User: How does a binder grip a helical surface where small alanines and glycines lie among hydrophobic side chains and charged arginines? My target is a phage tail terminator-like protein from an unclassified Caulobacter, and the binder is a 69-residue miniprotein.

Target: MSGTPEVAIMTALQAQLRTVDADMYDNRTARENVDFAAPAPTIAYQELTYAWATPGNVEKGASTFLQTGYLQILLRYPGGAGAGAALIRARAIRSAFRCPSSFTADGITTNISQTPQILAGYPDADGRYVVPVRVFFNAQLPN

Starting binder: DDLDRELREFEREIREFLRRDRNPRMRRVYQEFLRQLRGVKNIEEFLRLLAKFESRFLRVAAELARESQ

Predicted complex (target, then binder):
């Protein structure tokens, strides 16, 4: 299978995310550049994106480098129904990715580098209530 | 200590949303959640309570959406 180190990070983080709610993960998760049909307006879903830090310094003869970044989880919850369910989900995700913790896939260990950030909620264009959660990570990757 | 701080922060946040919600059925869900939050003693109880009330909030939201059609 593909051995790109970034895939190992994504695999580890998403395996952990699945433990929060397997049905949401398996059936109601939108991903970058993947066809996804939003469910009925009364059904919540989540959307995943990754932000990868650009290396600021060239590694000086070391065989590994530190990759940092975050996984952003947009919790897209039914509109007009208050914030309770979305806030609850955001806190469950924060608990699953508490700092410090780490998760290993394909021989790469991904560390949770700070307490996940829960951002202020806002309505989206479809009338849903959106709560962003950012899971900050790092991993030592081979050159 | 860390759980106690998180519970107090979350309770404050839920009270702000309760203050703004005018639907009596939704208000009852917020109020019951707040009551049960005060009884949480550990992380396992917290996570079980979260799962329970996420379902209740969503169920009430779906009922209200159907009634508006």
């Amino acid at each position: 299978m593909s051995g790109t180190p970034e895939v190992a990070i994504m695999t580890a983080l998403q395996a952990q995310l699945r433990t929060v709610d397997a049905d949401m993960y398996d059936n109601r998760t939108a991903r970058e550049n993947v066809d996804f049909a939003a469910p009925a307006p009364t059904i919540a879903y989540q959307e995943l994106t990754y932000a990868w830090a650009t290396p600021g310094n060239v590694e000086k003869g070391a065989s590994t480098f530190l990759q940092t970044g975050y996984l952003q989880i947009l919790l897209r919850y039914p509109g007009g129904a208050g914030a309770g369910a979305a806030l609850i989900r955001a806190r469950a995700i924060r608990s699953a990715f508490r700092c410090p913790s780490s998760f290993t896939a394909d021989g790469i260990t991904t560390n949770i580098s700070q307490t996940p950030q829960i951002l202020a909620g806002y309505p989206d264009a479809d009338g849903r209530y959106v709560v962003p959660v950012r899971v900050f990570f790092n991993a030592q990757l081979p050159n | 200590d860390d759980l106690d701080r998180e519970l107090r922060e979350f309770e404050r946040e839920i009270r702000e949303f309760l203050r703004r919600d005018r639907n009596p059925r939704m208000r009852r869900v917020y109020q019951e959640f707040l009551r049960q939050l005060r009884g949480v003693k550990n992380i396992e109880e917290f996570l079980r309570l979260l799962a329970k009330f996420e379902s209740r909030f969503l169920r009430v939201a779906a009922e209200l959406a159907r009634e508006s059609q």

Reply: All structures and outcomes here are computed, not measured, with each change judged by how a model rates the predicted interface.

On the binder's first helix, F10 and F17 cover target L87, while E6 and E13 form salt bridges with target R91. The second helix contributes Y30 and F33. On the third, L50 and F57 meet target I88, and E54 pairs with target R89.

User: What does F17V/L47F/E54L/L58F do?

Reply: It ranks far worse, with no reliable placement on the target. Binder E54 hydrogen-bonds to target Y77 and balances the charge of R89, and leucine can do neither. The binder's L58 also rests on Y77, and its F17 on L87, so the blame cannot be assigned to one replacement.

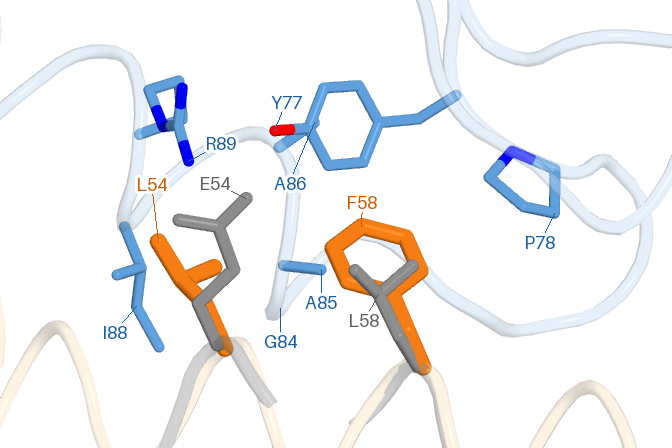
E54L and L58F near target Y77, P78 and R89, overlaid on the earlier pose, with old side chains gray, new ones orange and target residues blue. Throughout, dashed lines are the polar contacts of just the one model drawn; some don't hold up in repeat predictions, and the text doesn't count them.

User: And E6D/F10R, in the first helix?

Reply: This also ranks far worse, and its docking is uncertain. Aspartate shortens the reach toward target R91, while arginine puts a positive charge where F10 lay against target L87, I88 and R91. Repulsion is a plausible cause.

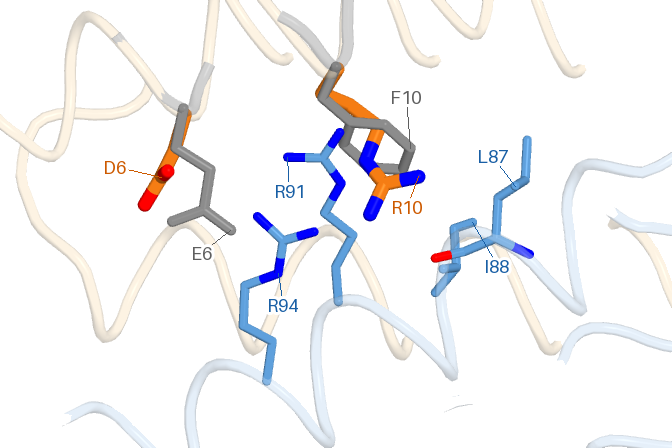
E6D and F10R overlaid on the earlier pose beside target L87, I88, R91 and R94.

User: What about E6R/D21M?

Reply: The variant ranks far worse and finds no dependable pose. Binder loop residue D21 only grazes target G82, so I suspect the charge reversal facing target R91.

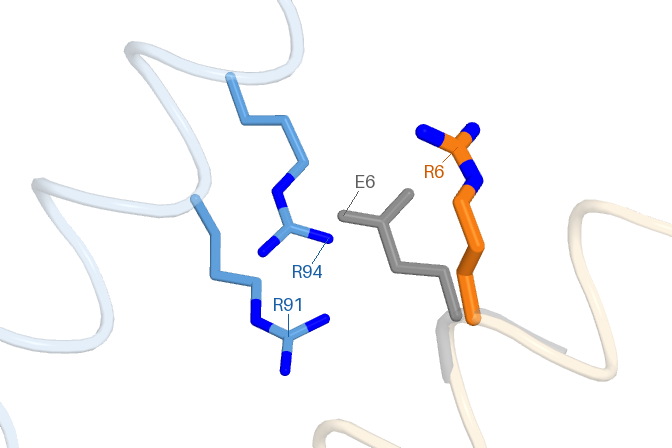
E6R overlaid on the earlier pose near target R91 and R94.

User: How does F10N/A61W fare?

Reply: Far worse, with the binder's position unresolved. Asparagine gives up F10's broad nonpolar face, and tryptophan may crowd the target loop at A81, which binder A61 just brushes.

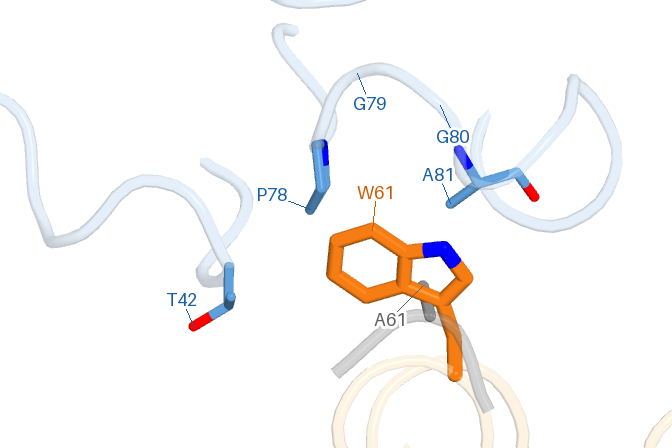
A61W beside target P78, G80 and A81.

User: And E13Y/I14L/M26F/E54L?

Reply: It ranks far worse, with no trustworthy complex. Two acids disappear, E13 opposite target R91 and E54 opposite target R89. That probably matters more than the hydrophobic swaps near target L87 and A81.

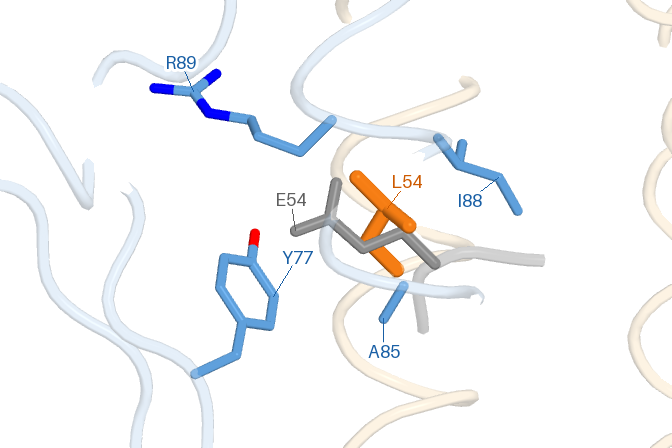
E54L near target Y77, A85, I88 and R89.

User: What happens with M26V/I43W/V60M?

Reply: This ranks better and becomes the incumbent. Binder V26 retains contact with target A81, and M60 now reaches it from the third helix, as valine did not. W43 has no consistent partner. Elsewhere, binder E9 gains a salt bridge to target R94, and Y30 trades a backbone hydrogen bond from target A83 to G80. Extra cover on A81 may help, though no replacement is isolated.

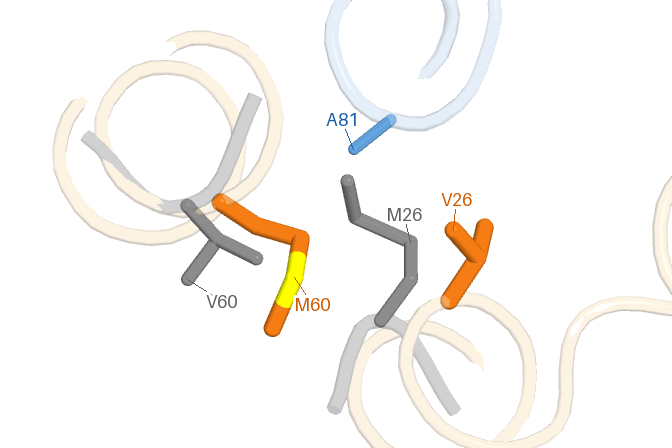
M26V and V60M around target A81.

User: From there, L58W/A61R?

Reply: The result ranks far worse, without a credible pose. Binder L58 fits against target Y77, P78 and A85, and A61 against target A81. Both replacements are much larger and may push the third helix away.

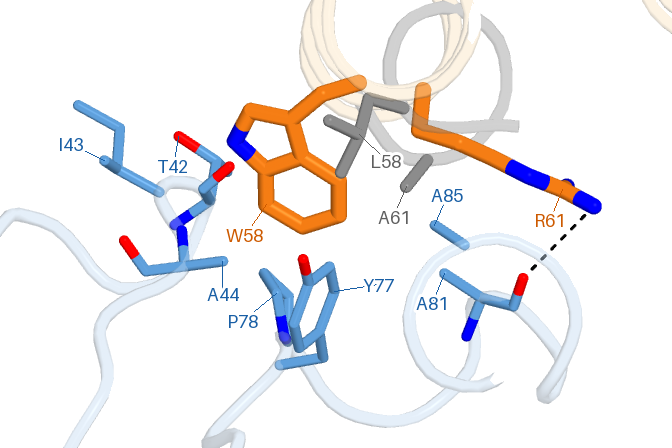
L58W and A61R near target Y77, P78, A81 and A85.

User: What of F10K/Y30L/L47Y?

Reply: It ranks far worse, and the model cannot place it reliably. Lysine brings positive charge near target R91, and leucine lacks the hydroxyl that lets Y30 bond to the backbone of target G80 and G84. Binder L47 has only a marginal contact to lose.

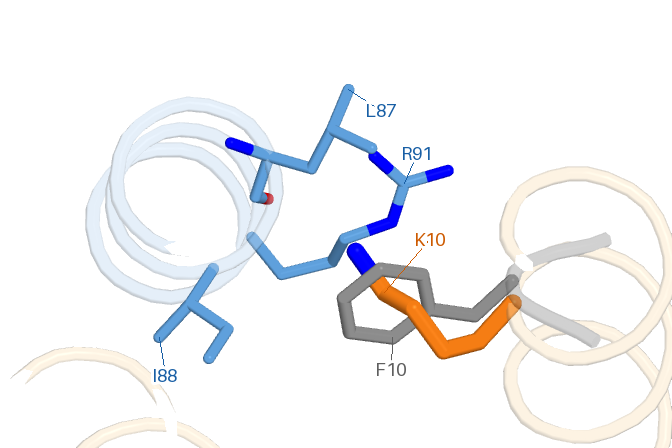
F10K overlaid on the earlier pose by target L87, I88 and R91.

User: How about F10Y/F46L?

Reply: Far worse again, with no settled arrangement. Tyrosine adds only a hydroxyl, but burying it by target L87 and I88 could be costly. Binder F46 also gives up the ring that lies against target R91.

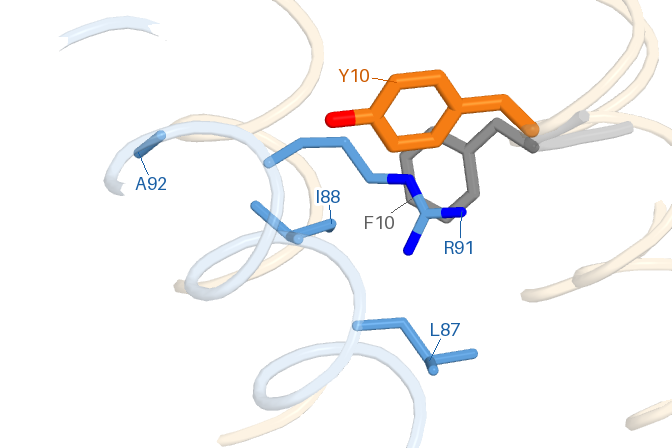
F10Y overlaid on the earlier pose by target L87, I88 and R91.

User: And F17W/L50Y/F57Y?

Reply: This variant ranks far worse and has no convincing docked structure. All three side chains grow. Binder L50 and F57 sit directly on the target helix around I88, where added bulk and hydroxyls may fit poorly.

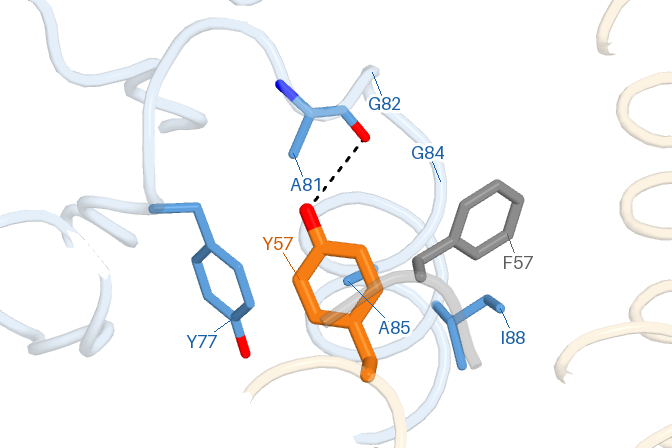
F57Y near target A81, G84, A85 and I88.

User: What does E13L/Y30I/L47S give?

Reply: It ranks far worse, leaving the pose in doubt. The replacements remove E13's bridge to target R91 and Y30's backbone hydrogen bonds, and shrink the side chain near target S95. The lost polar partners are my likeliest explanation.

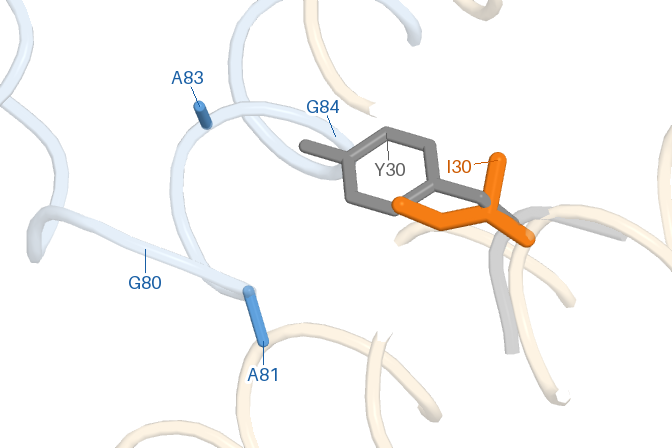
Y30I overlaid on the earlier pose near target G80, A83 and G84.

User: Next, F33L/F46I?

Reply: The pair ranks far worse. Binder L33 only skims target I88, which phenylalanine covered, and I46 leaves target R91. Binder E6 and E9 also lose their bridges to target R94. New contacts with target A92 and S95 apparently do not compensate.

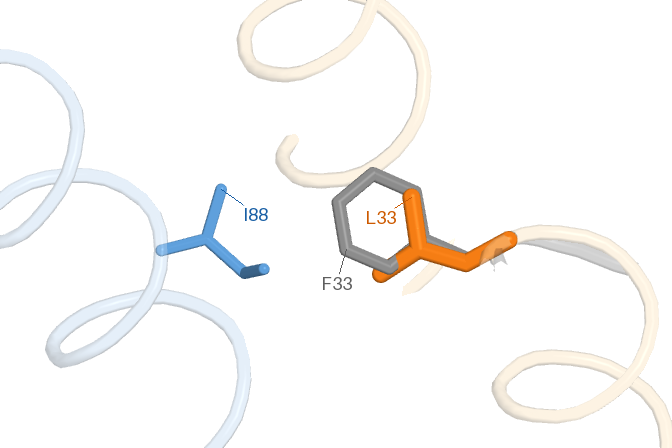
F33L by target I88, with the old binder overlaid on the new pose.

User: And F17R/N23E/F46Y/L47M?

Reply: It ranks better and takes over as incumbent. Binder M47 reaches target A92, whereas leucine only brushed S95, and binder W43 and L50 settle onto target S95 and A92. R17 keeps just target L87 of its former partners, Y46 makes faint contact, and loop residue E23 makes no consistent one. The gain may come from better seating of the third helix, despite lost contacts at target G80 and A81.

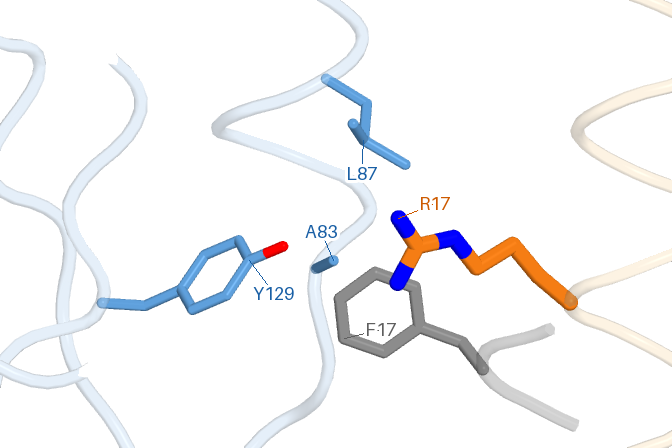
F17R near target A83, L87 and Y129.

User: On that design, what does F33L/M60Y do?

Reply: This ranks better, making it the new incumbent. Binder Y60 lies against target A81, which methionine by now hardly reaches. Binder L64 joins it, and A61 meets target P78. L33 again loosens its contact with target I88, and binder F10 leaves L87 and I88. Wider coverage of the loop plausibly outweighs those losses. F33L is evidently tolerable here, so the earlier drop may reflect F46I or the different background.

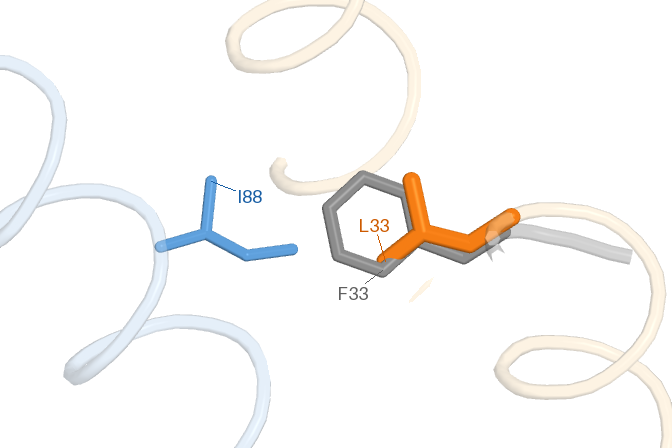
F33L beside target I88.

User: What about D2L/Y60L?

Reply: It ranks worse. Binder position 2 grazes target C99 either way, but L60 and L64 both lose target A81, and binder A61 shifts from P78 to A81. This suggests that the tyrosine helps seat this end of the helix.

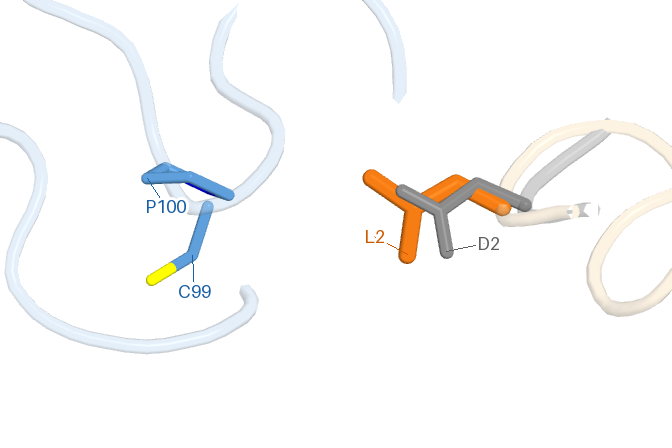
D2L near target C99 and P100.

User: And E54F/F57Y/A61L?

Reply: That ranks far worse. Binder F54 still touches target Y77 and R89, but without the hydrogen bond or salt bridge. Y57 gains bonds to the backbone of target A81 and G84 while leaving I88, and L61 moves from target P78 to A81. Binder L58 loses all three partners, suggesting a displaced helix.

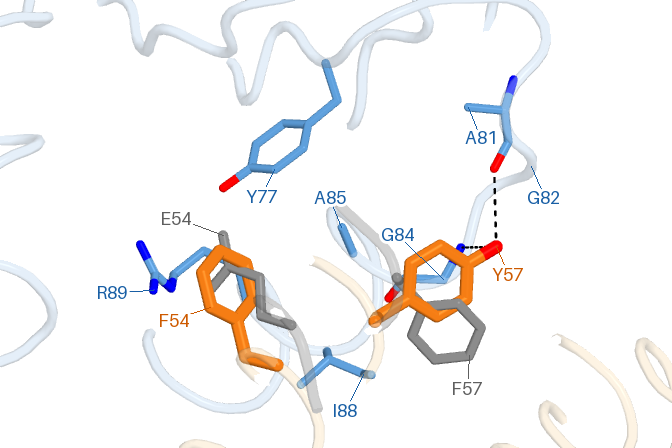
E54F and F57Y near target Y77, G84, I88 and R89.

User: How does E54S/Y60W compare?

Reply: It ranks far worse than the incumbent. Serine is uncharged and short, leaving only glancing contact with target Y77 and R89. Tryptophan fails to keep tyrosine's contact with target A81, and binder F57 and L58 lose target G84 and A85, respectively. Either replacement could be responsible.

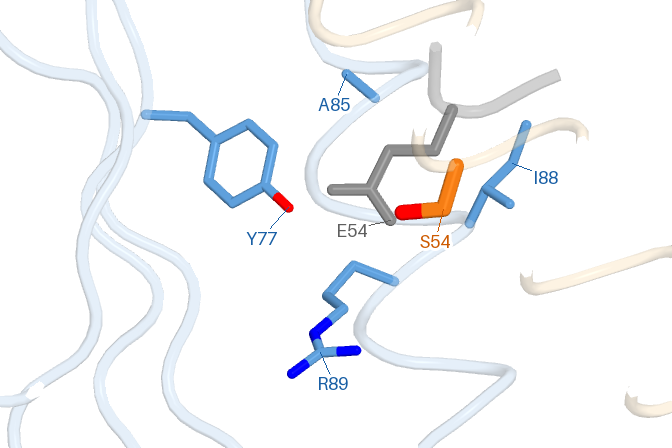
E54S near target Y77, A85, I88 and R89.

User: Which design is best overall, and what does this target want?

Reply: The best carries F17R/N23E/M26V/F33L/I43W/F46Y/L47M/V60Y relative to the start. It ranks far better than the starting binder, and its interface is predicted with confidence.

Final binder: DDLDRELREFEREIRERLRRDREPRVRRVYQELLRQLRGVKNWEEYMRLLAKFESRFLRYAAELARESQ

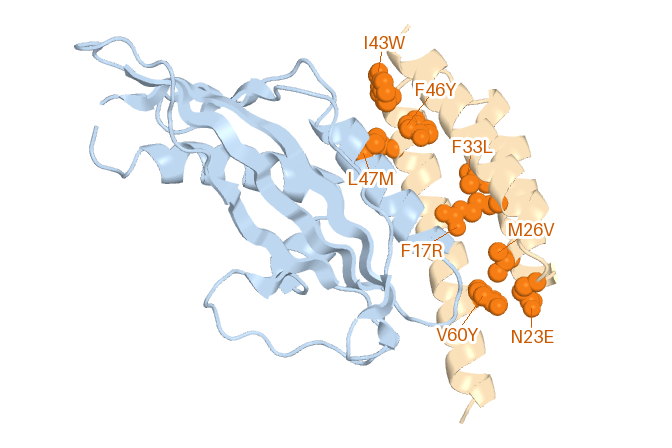
The final complex, with the target pale blue, the binder pale orange and side chains changed from the start as orange spheres.

The predictions favor a third helix with nonpolar side chains spread along the site: binder W43 at target S95 and R98, M47 and L50 at A92, F57 over G84, A85 and I88, and L58 against Y77 and P78. At the target's P78 to A81 loop, they favor tyrosine at binder position 60, a small A61 and a hydrophobic L64.

They also favor glutamates facing the target's arginines: binder E54 for R89 and Y77, E6 for R91 and R94, and E13 for R91, with F10 alongside. Every variant that replaces one of these four residues ranks far worse, though always with other replacements present. The changes to avoid, on these predictions, are losing those acids, putting positive or polar groups at binder position 10, and enlarging binder positions 50, 57, 58 or 61.